Biochemist: What is the target here, and what does it look like where the binder sits? The binder is a 74-residue minibinder. These are the sequences.
Target: MVTSNATPNSWDVIIVPFPYSERLAEKRRPALVVSGDKLHQDGFVWIVMITGAGKPPRNGDLIIGDLASTGLPGASMVRTSKLATVEPDRILRRTGNLASGERANVSKAIQDFLAAG
Starting binder: SEELEAMIAEYAKIVAAEKDPVKKAKGEALLAKAKAALEKMKKDPEEAEKMEILVGDYLDDIDYLLGLKGFFNQ

The two are predicted to dock like this:
């Protein structure tokens, strides 16, 4: 747990445990915080999947350009179609953040998936 | 790292049971990469955090290859 006061900042790259199957231990995987302070004040965090860039593409995938700011070890992408809610106590550590120039594209990809009201 | 070793061992059993020889061979190659990253994680504390992420990446690739269910491969 490396957040100040146990809540993450928007755009942090964090490690969280995810259930894999009913029989295996949880995998500890990177994810990107895409929620803001308003949700965090209620004790919830929205994250999207980070995975290796070699996977077959899906709509909403965004290659990460600046890996150094993220702390990730290799070519990675944000898969915005894989959104989850977690509570801050599930966050194991922070490895870095998404570079500021890449954030708007992630927000737009998520917005494009939301149902029209 | 004991949890990661146990997880890799479970993936080894899954790959060993694969009937499709092309998928089995690809799974074995990914498993070897995961094992190599785990060994580096154990030997190099400065790289350990990054190696843990790489192990996870390789195991996720096995999930995708074999169609195993999980949040990040569905």
């Amino acid at each position: 747990m490396v957040t100040s006061n146990a809540t993450p900042n928007s755009w942090d790259v964090i490690i969280v445990p995810f259930p894999y199957s009913e029989r295996l231990a949880e995998k500890r995987r990177p994810a990107l915080v895409v929620s803001g302070d308003k949700l965090h004040q209620d004790g919830f965090v929205w994250i999207v999947m980070i995975t290796g860039a070699g996977k077959p593409p899906r709509n909403g995938d965004l290659i990460i350009g600046d890996l150094a700011s993220t702390g990730l070890p290799g070519a990675s992408m944000v898969r915005t179609s894989k959104l989850a809610t977690v509570e801050p106590d599930r966050i194991l550590r922070r490895t870095g953040n998404l570079a500021s120039g890449e954030r708007a594209n992630v927000s737009k990809a998520i917005q494009d998936f939301l149902a029209a009201g | 790292s004991e949890e990661l070793e146990a997880m890799i061992a479970e993936y080894a059993k899954i790959v060993a049971a694969e009937k499709d020889p092309v998928k089995k061979a690809k799974g074995e190659a990914l498993l070897a990469k995961a094992k190599a990253a785990l060994e580096k994680m154990k030997k190099d504390p400065e790289e350990a955090e990054k190696m843990e992420i790489l192990v996870g990446d390789y195991l996720d690739d096995i999930d995708y290859l074999l169609g195993l269910k999980g949040f990040f491969n569905q």

Structural biologist: It is a toxin of the PemK/MazF family from Hyphomicrobiales, perhaps one domain of a longer protein; many relatives are RNA-cutting enzymes. The site combines strands and loops. It is strongly basic, with K27, R28, R29, K55, R79 and R93, but it also has a greasy side made by I15, P30, I50, L72 and P73. In the starting pose, binder helices 1 and 3 and the C-terminal loop face it. Everything we discuss, structures and binding effects alike, comes from computation, not from measurement.

Biochemist: The first step is E10G with E52L, one mutation on helix 1 and one on helix 3. Does the binder hold onto the target any differently?

Structural biologist: Yes, it is predicted to lose hold, so the template stays. Binder E10 lies against target L24, and binder E52 forms a salt bridge with target R93. The model settles on no reliable pose for the variant, so new contacts can't be read. One likely factor is that leucine has no charge to offer R93.

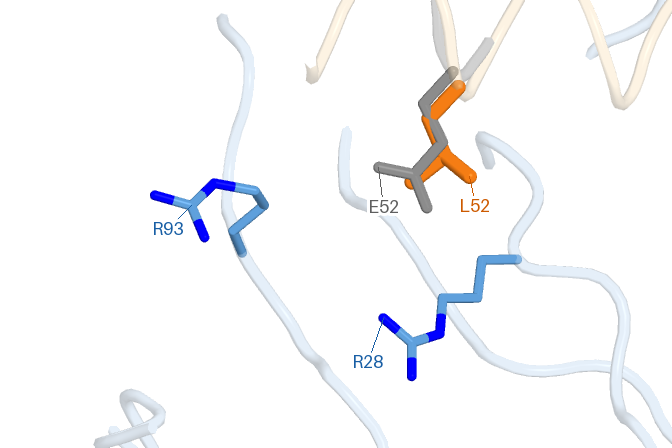
Close-up of E52L near target residues R28 and R93, with the old side chain gray, the new one orange and the target blue. Here and below, any dashes link polar atoms that lie close in one sampled model; the text counts only contacts that most of the models share.

Biochemist: Next, E3Y at the start of helix 1 and K50L on helix 3. Does this variant bind more tightly than the template?

Structural biologist: No; binding is predicted to be weaker, and the template is kept. Binder E3 pairs with target R28, while the K50 side chain rests on target P73. Again the pose is uncertain. Tyrosine can't replace the negative charge facing R28, which may contribute, but the two mutations can't be separated.

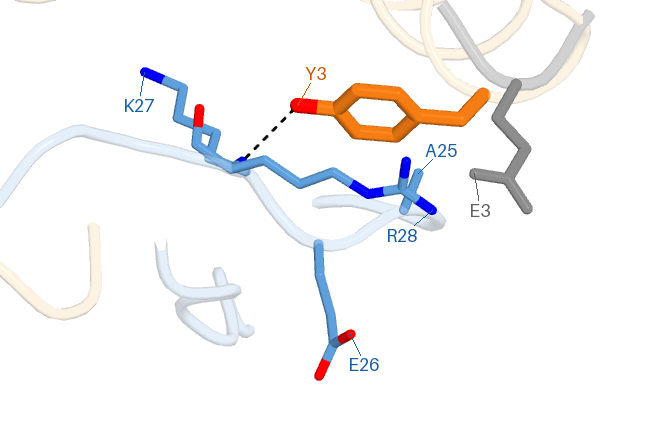
Close-up of E3Y with target residues A25, E26, K27 and R28.

Biochemist: Now three on helix 3: E49A, G56A and D57Q. Is binding lower or higher afterwards?

Structural biologist: Lower, by prediction, so the template is unchanged. Binder E49 has a salt bridge with target R93 and D57 has one with target R29; G56 only grazes R29. The variant's pose is unreliable. Both acids become neutral, so lost charge pairing is a plausible reason.

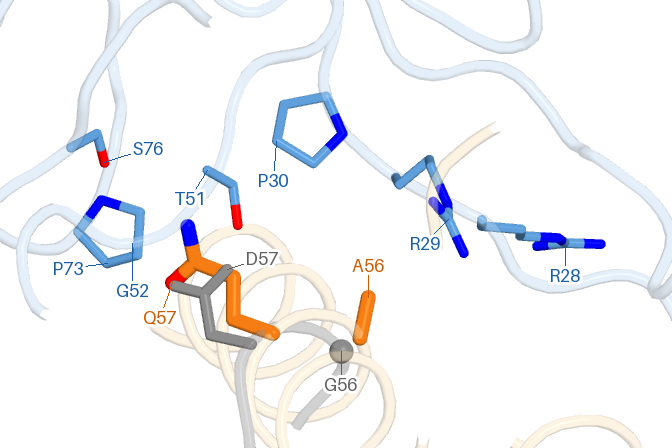
Close-up of D57Q and G56A with target residues R28, R29, P30, T51, G52, P73 and S76.

Biochemist: What is your best estimate for E10A, E52A, I53K and D60E together? Does the set strengthen, weaken or preserve binding?

Structural biologist: It weakens it, by a large predicted margin, and the template stands. Besides the E10 and E52 contacts, binder I53 nestles among target I15, P30, L72 and P73, and D60 pairs with target K27 and R29. No trustworthy pose emerges. Placing a charged lysine in I53's greasy surroundings probably hurts, though four mutations share the result.

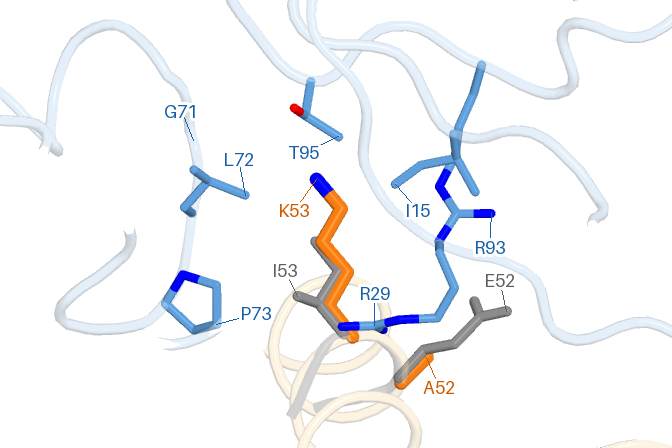
Close-up of I53K and E52A, laid onto the earlier design's pose, with target residues I15, R29, G71, L72, P73, R93 and T95.

Biochemist: Take Y64M, late in helix 3, and F71Y in the C-terminal loop. Does the binder hold on any differently?

Structural biologist: Yes, it is predicted to lose much of its hold. The template remains. Binder Y64 only brushes target P56; F71 lies against target A84, and its backbone hydrogen-bonds to K82. With no dependable pose for the variant, these modest contacts don't explain so large a drop.

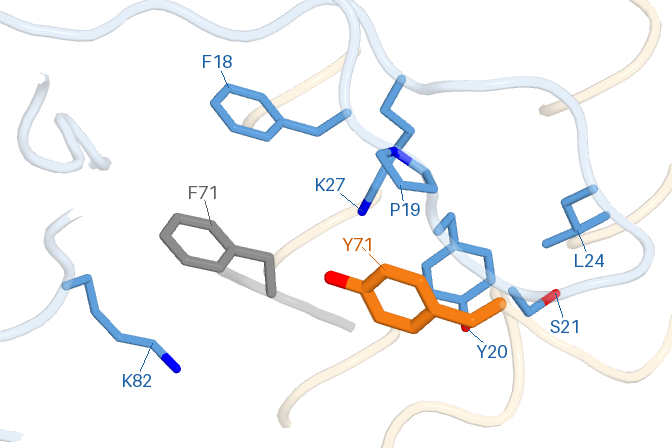
Close-up of F71Y, laid onto the earlier design's pose, with target residues F18, P19, Y20, S21, L24, K27 and K82.

Biochemist: The next step combines M7Y on helix 1, E49D and K50R on helix 3, and F72Y in the loop. Is it a tighter binder than the template?

Structural biologist: No, predicted binding is essentially unchanged, and the template is retained. M7 gives up target A25 and K27, but Y7's side chain hydrogen-bonds to the backbone of target E26. D49 keeps the salt bridge with target R93. R50 reaches target G71 and L72 as well as P73, and Y72 adds R29 to F18 and M49. These are conservative swaps, which may be why little changes.

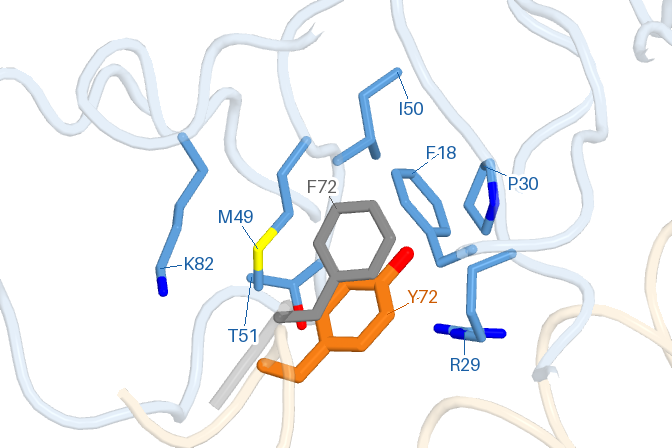
Close-up of F72Y with target residues F18, R29, P30, M49, I50, T51 and K82.

Biochemist: Consider E49Q, G56M and D57F on helix 3, plus F72D in the loop. Is binding lower or higher?

Structural biologist: Higher, by prediction, and this variant becomes the template. Q49 trades the R93 salt bridge for a side-chain hydrogen bond to the backbone of target T95. M56 now covers target R28. F57 gives up D57's pairing with R29 but lies against target P30, I50, T51, G52 and P73. D72 leaves F18 and M49, hydrogen-bonds to T51 and forms salt bridges with target K55 and R79. The likely gain is a better match of greasy to greasy and acid to base, though no single mutation can take the credit.

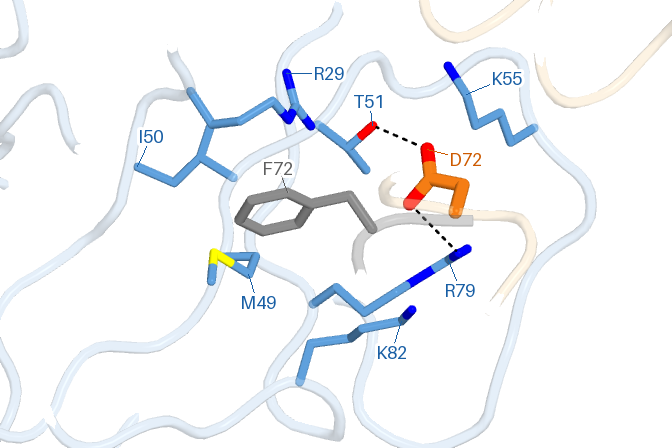
Close-up of F72D with target residues R29, M49, I50, T51, K55, R79 and K82.

Biochemist: On that new template, what is your estimate for E10D, K35R, Q49D and F71P? Residue 35 is on helix 2.

Structural biologist: They preserve binding, by this prediction, so the template doesn't change. D10 loses target L24, and residue 35 has no lasting contact either way. D49 regains a salt bridge with target R93 while still touching T95. P71 keeps F18 and R29 but loses M49 and the backbone hydrogen bond to K82. Gains and losses may simply offset each other.

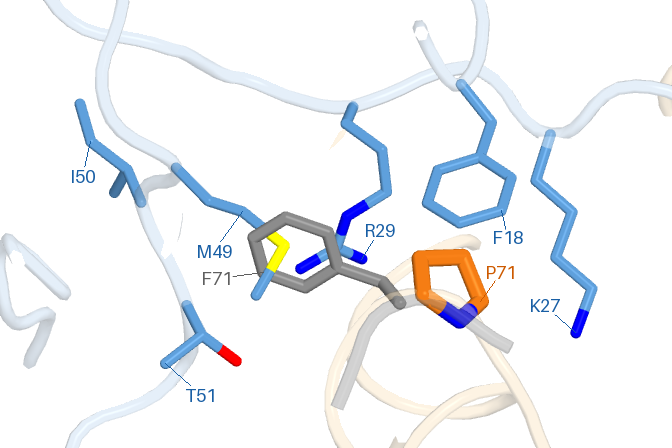
Close-up of F71P with target residues F18, K27, R29, M49, I50 and T51.

Biochemist: Next comes E3P at the start of helix 1, with L59F on helix 3. Does the binder hold on any differently?

Structural biologist: Yes, it is predicted to hold on better, and the pair is carried forward. That isn't obvious from the mutated residues: E3's salt bridge with target R28 disappears, and residue 59 merely skims target K27 before and after. Elsewhere, binder M56 gains target R29 and F57 gains S76. A small shift of helix 3 may help, but the contacts don't settle the cause.

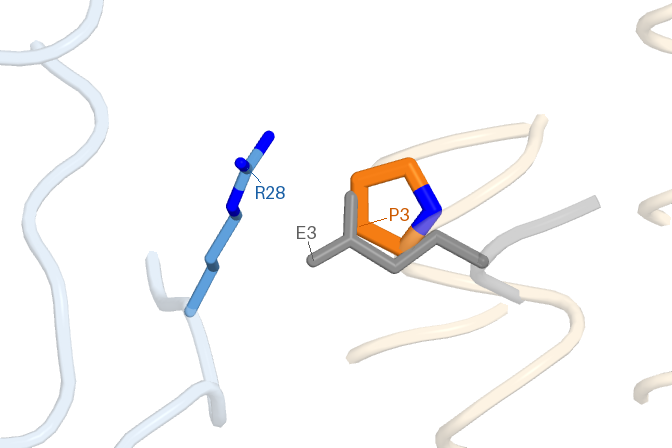
Close-up of E3P beside target residue R28.

Biochemist: Now I53V, D60S and Y64N, all on helix 3. Does this bind more tightly than the template?

Structural biologist: No; weaker binding is predicted, and the template stays. V53 keeps target P30, L72 and P73 but loses I15. S60 loses the salt bridge with target K27 and the hydrogen bond to T51. N64 moves from target P56 to K55, and binder E52 gains a salt bridge with R28. Serine's missing charge is a plausible cost at 60, but valine's smaller size may matter too.

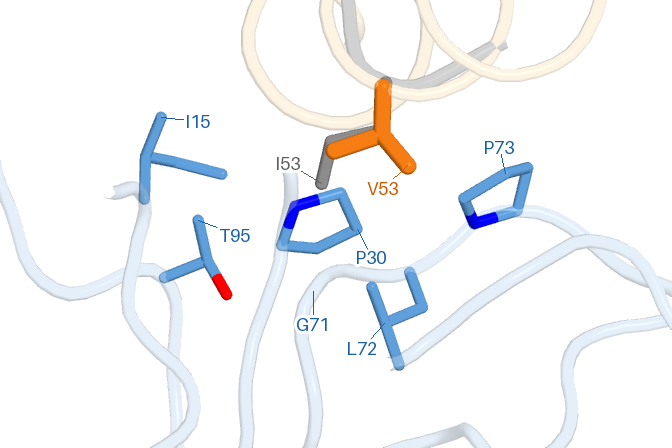
Close-up of I53V with target residues I15, P30, G71, L72, P73 and T95.

Biochemist: Then A6R on helix 1, with F71L and Q74A in the C-terminal loop. Is binding lower or higher?

Structural biologist: Higher, by prediction, so this is the new template. A6 touches nothing, whereas R6 forms a salt bridge with target E26. F71 has only a faint contact with target K82 in this template; L71 lies against R29, M49, T51, R79 and K82. A74 gives up a similarly faint touch. Binder M7 also gains target L24 and E26, and E10 pairs with R23. Opposite charges at R6 and E26 offer one likely benefit among several.

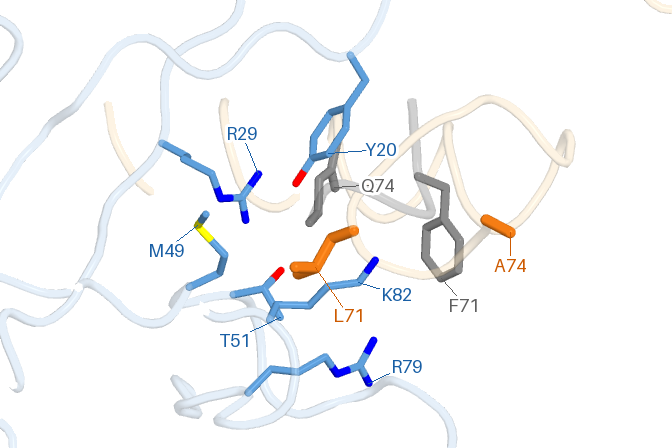
Close-up of F71L and Q74A, the old binder laid onto the new pose, with target residues Y20, R29, M49, T51, R79 and K82.

Biochemist: Give me your best estimate for E52S, I53V and F57Y on helix 3, plus D72E in the loop.

Structural biologist: They weaken binding, with a large predicted loss, and the template is kept. Binder E52 pairs with target R93, I53 and F57 fill the greasy area, and D72 has a salt bridge with target R79 plus a backbone hydrogen bond to R58. No pose of the variant can be trusted. Serine's lack of charge at 52 is a likely contributor, but the other three changes are just as present.

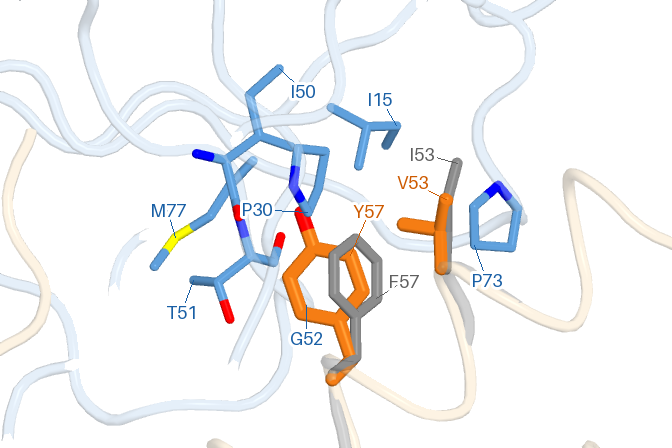
Close-up of F57Y and I53V, laid onto the earlier design's pose, with target residues I15, P30, I50, T51, G52, P73 and M77.

Biochemist: Back on helix 1, the step is Y11L with K13Y. Does the binder hold on any differently?

Structural biologist: Yes, the prediction is a large loss of hold, and the template remains. Y11 touches target L24 and hydrogen-bonds to K27; L11 does neither. K13 grazes target R23, and Y13 finds no steady partner. Binder I14 also loses R23 and L24, and D60 loses T51. Leucine can't make tyrosine's side-chain hydrogen bond, which probably matters.

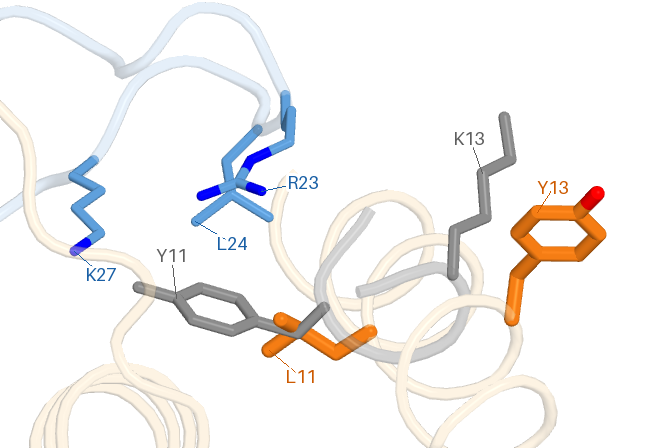
Close-up of Y11L and K13Y with target residues R23, L24 and K27.

Biochemist: What about L54I, F59L and D63E, again on helix 3? Is the variant a tighter binder than the template?

Structural biologist: No; binding is predicted to be far weaker, and the template is unchanged. Yet I54 sits on target P73, E63 keeps the salt bridge with target K27, and F59 had only a glancing touch there to lose. The damage shows elsewhere: binder E10 loses R23, I14 loses L24 and L71 loses M49, while Q49 gains a hydrogen bond to T95's backbone. Changed helix shape could disturb the fit, but the contacts don't prove it.

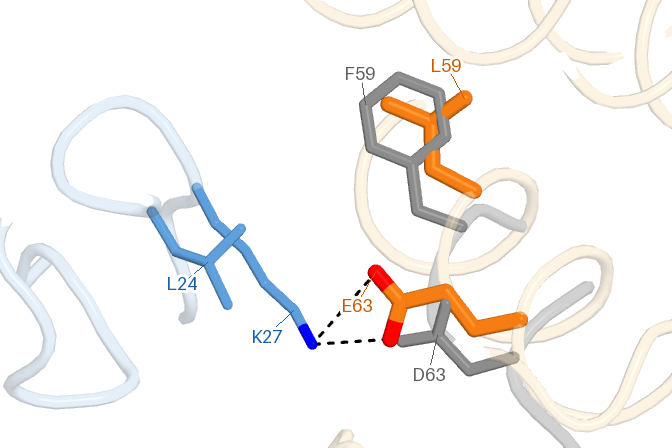
Close-up of D63E and F59L with target residues L24 and K27.

Biochemist: Two loop positions next, E2N and D44N. Is binding lower or higher?

Structural biologist: Higher, by prediction, and the variant becomes the template. Neither residue has a steady target contact before or after, so the contacts don't explain the gain. Both mutations remove a negative charge, but whether that is the cause is open.

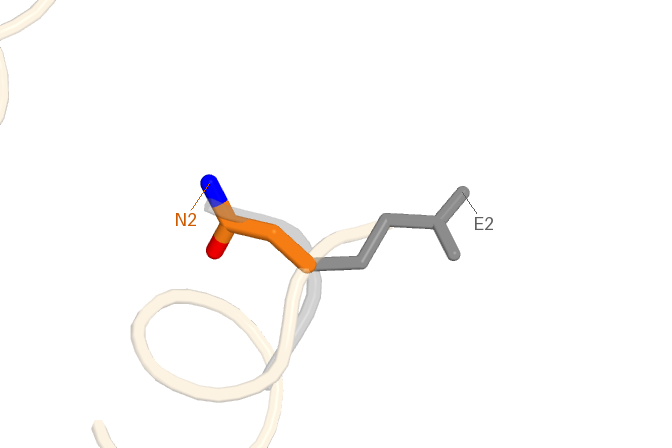
Close-up of E2N, with no target residue near enough to be drawn.

Biochemist: Now P3E on helix 1, M56W on helix 3 and L71F in the loop. What is your best estimate?

Structural biologist: It weakens binding, by a large predicted margin, so the template stays. E3 leaves target R28 and only grazes E26. W56 keeps R28 and gains K27 but loses I15, R29 and P30. F71 swaps T51 for F18 and gains a backbone hydrogen bond to K82. Binder R6 and M7 also lose target E26, and M7 loses L24. Tryptophan's bulk may spoil the fit where methionine sits, but the three changes can't be untangled.

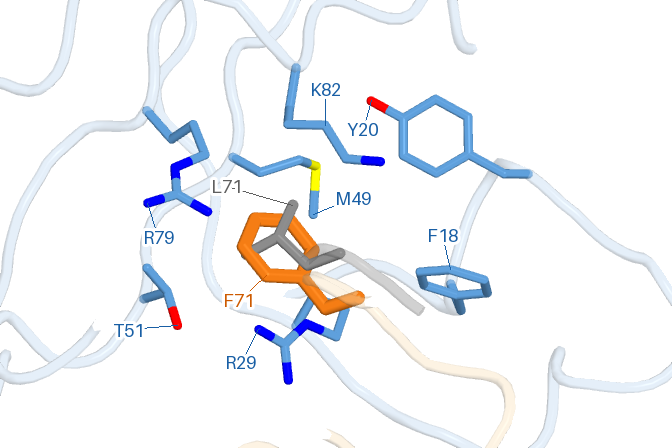
Close-up of L71F with target residues F18, Y20, R29, M49, T51, R79 and K82.

Biochemist: Next, E10L and K13G on helix 1, with F57Y on helix 3. Does the binder hold on any differently?

Structural biologist: Yes, it is predicted to lose hold, and the template is kept. L10 only skims target R23, where E10 has a salt bridge, and G13 loses a faint touch on the same residue. Y57 keeps all of F57's contacts and adds a hydrogen bond to target S76, so counting contacts there would mislead. Binder P3, I14 and M56 lose target R28, L24 and I15 respectively. The missing charge at 10 is a reasonable suspect.

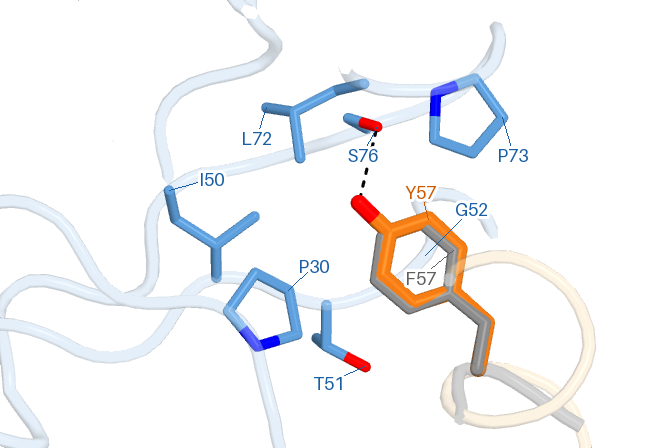
Close-up of F57Y with target residues P30, I50, T51, G52, L72, P73 and S76.

Biochemist: Then E52N and L54V on helix 3. Does this bind more tightly than the template?

Structural biologist: No; much weaker binding is predicted, and the template stands. N52 has no steady contact in place of E52's salt bridge with target R93, though binder Q49 now touches R93. V54 still rests on target P73. On helix 1, binder P3, R6 and I14 lose R28, E26 and L24. Asparagine is polar but uncharged, so it can't replace the salt bridge, a likely part of the loss.

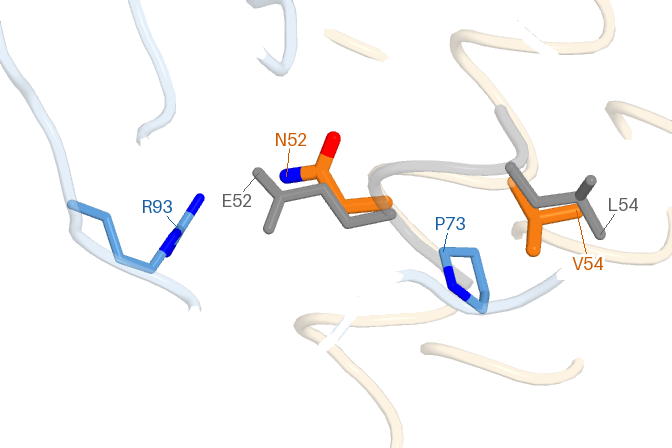
Close-up of L54V and E52N with target residues P73 and R93.

Biochemist: And E10D, D60E and L71A? Is binding lower or higher?

Structural biologist: Lower, by prediction, and the template is unchanged. D10 only brushes target R23 and L24. E60 swaps the salt bridge with target K27 for one with K55, keeping R29 and T51. A71 loses R29, M49, T51 and K82 altogether, and binder M56 loses P30, while D72 gains a backbone hydrogen bond to K82. Alanine is probably too small to cover what leucine covers.

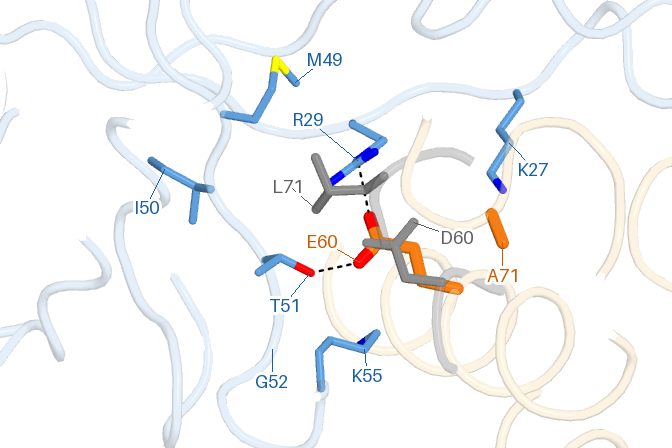
Close-up of D60E and L71A with target residues K27, R29, M49, I50, T51, G52 and K55.

Biochemist: So which design ends up best?

Structural biologist: The one that gained E2N and D44N, on top of the earlier changes carried forward. It is predicted to bind far better than the starting design, with a confident pose.
Final binder: SNPLERMIAEYAKIVAAEKDPVKKAKGEALLAKAKAALEKMKKNPEEAQKMEILVMFYFDDIDYLLGLKGLDNA

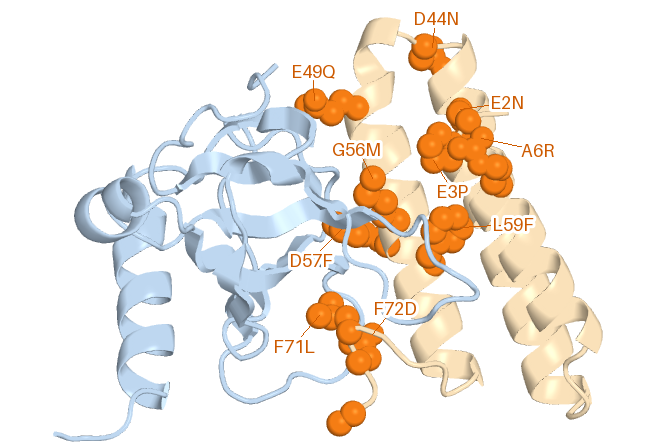
The whole final complex, with the target pale blue, the binder pale orange and the side chains that differ from the start as orange spheres.

Biochemist: What does this target want from a binder, then?

Structural biologist: The predictions favor a greasy center ringed by acids. On helix 3, keep I53, L54 and F57 against target I15, P30, I50, L72 and P73. Valine or lysine at 53, isoleucine or valine at 54, and tyrosine at 57 appear only in losing sets. M56 extends that surface; alanine and tryptophan there also come with losses.

Around it, use acids for the basic residues: E52 for target R93, D60 for K27 and R29, D61 for K55, D63 for K27 and D72 for R79. Every neutral replacement tried at 52 accompanies weaker predicted binding. Length seems to matter too, since glutamate at 60, 63 or 72 never appears in a winning set, despite keeping the charge. Position 49 is more forgiving: glutamine is in the best design, and aspartate comes through twice without a predicted loss.

On helix 1, Y11 serves target L24 and K27, E10 pairs with R23, and R6 answers E26, the acidic exception. In the loop, L71 does best as a mid-sized greasy residue, with alanine and a return to phenylalanine both in losing sets.

Avoid neutralizing the acids that face arginine or lysine, putting charge into the greasy center, or trusting an added hydrogen bond by itself. Keep some doubt, because every step changes several residues at once, so these are patterns across sets rather than proven effects of single mutations.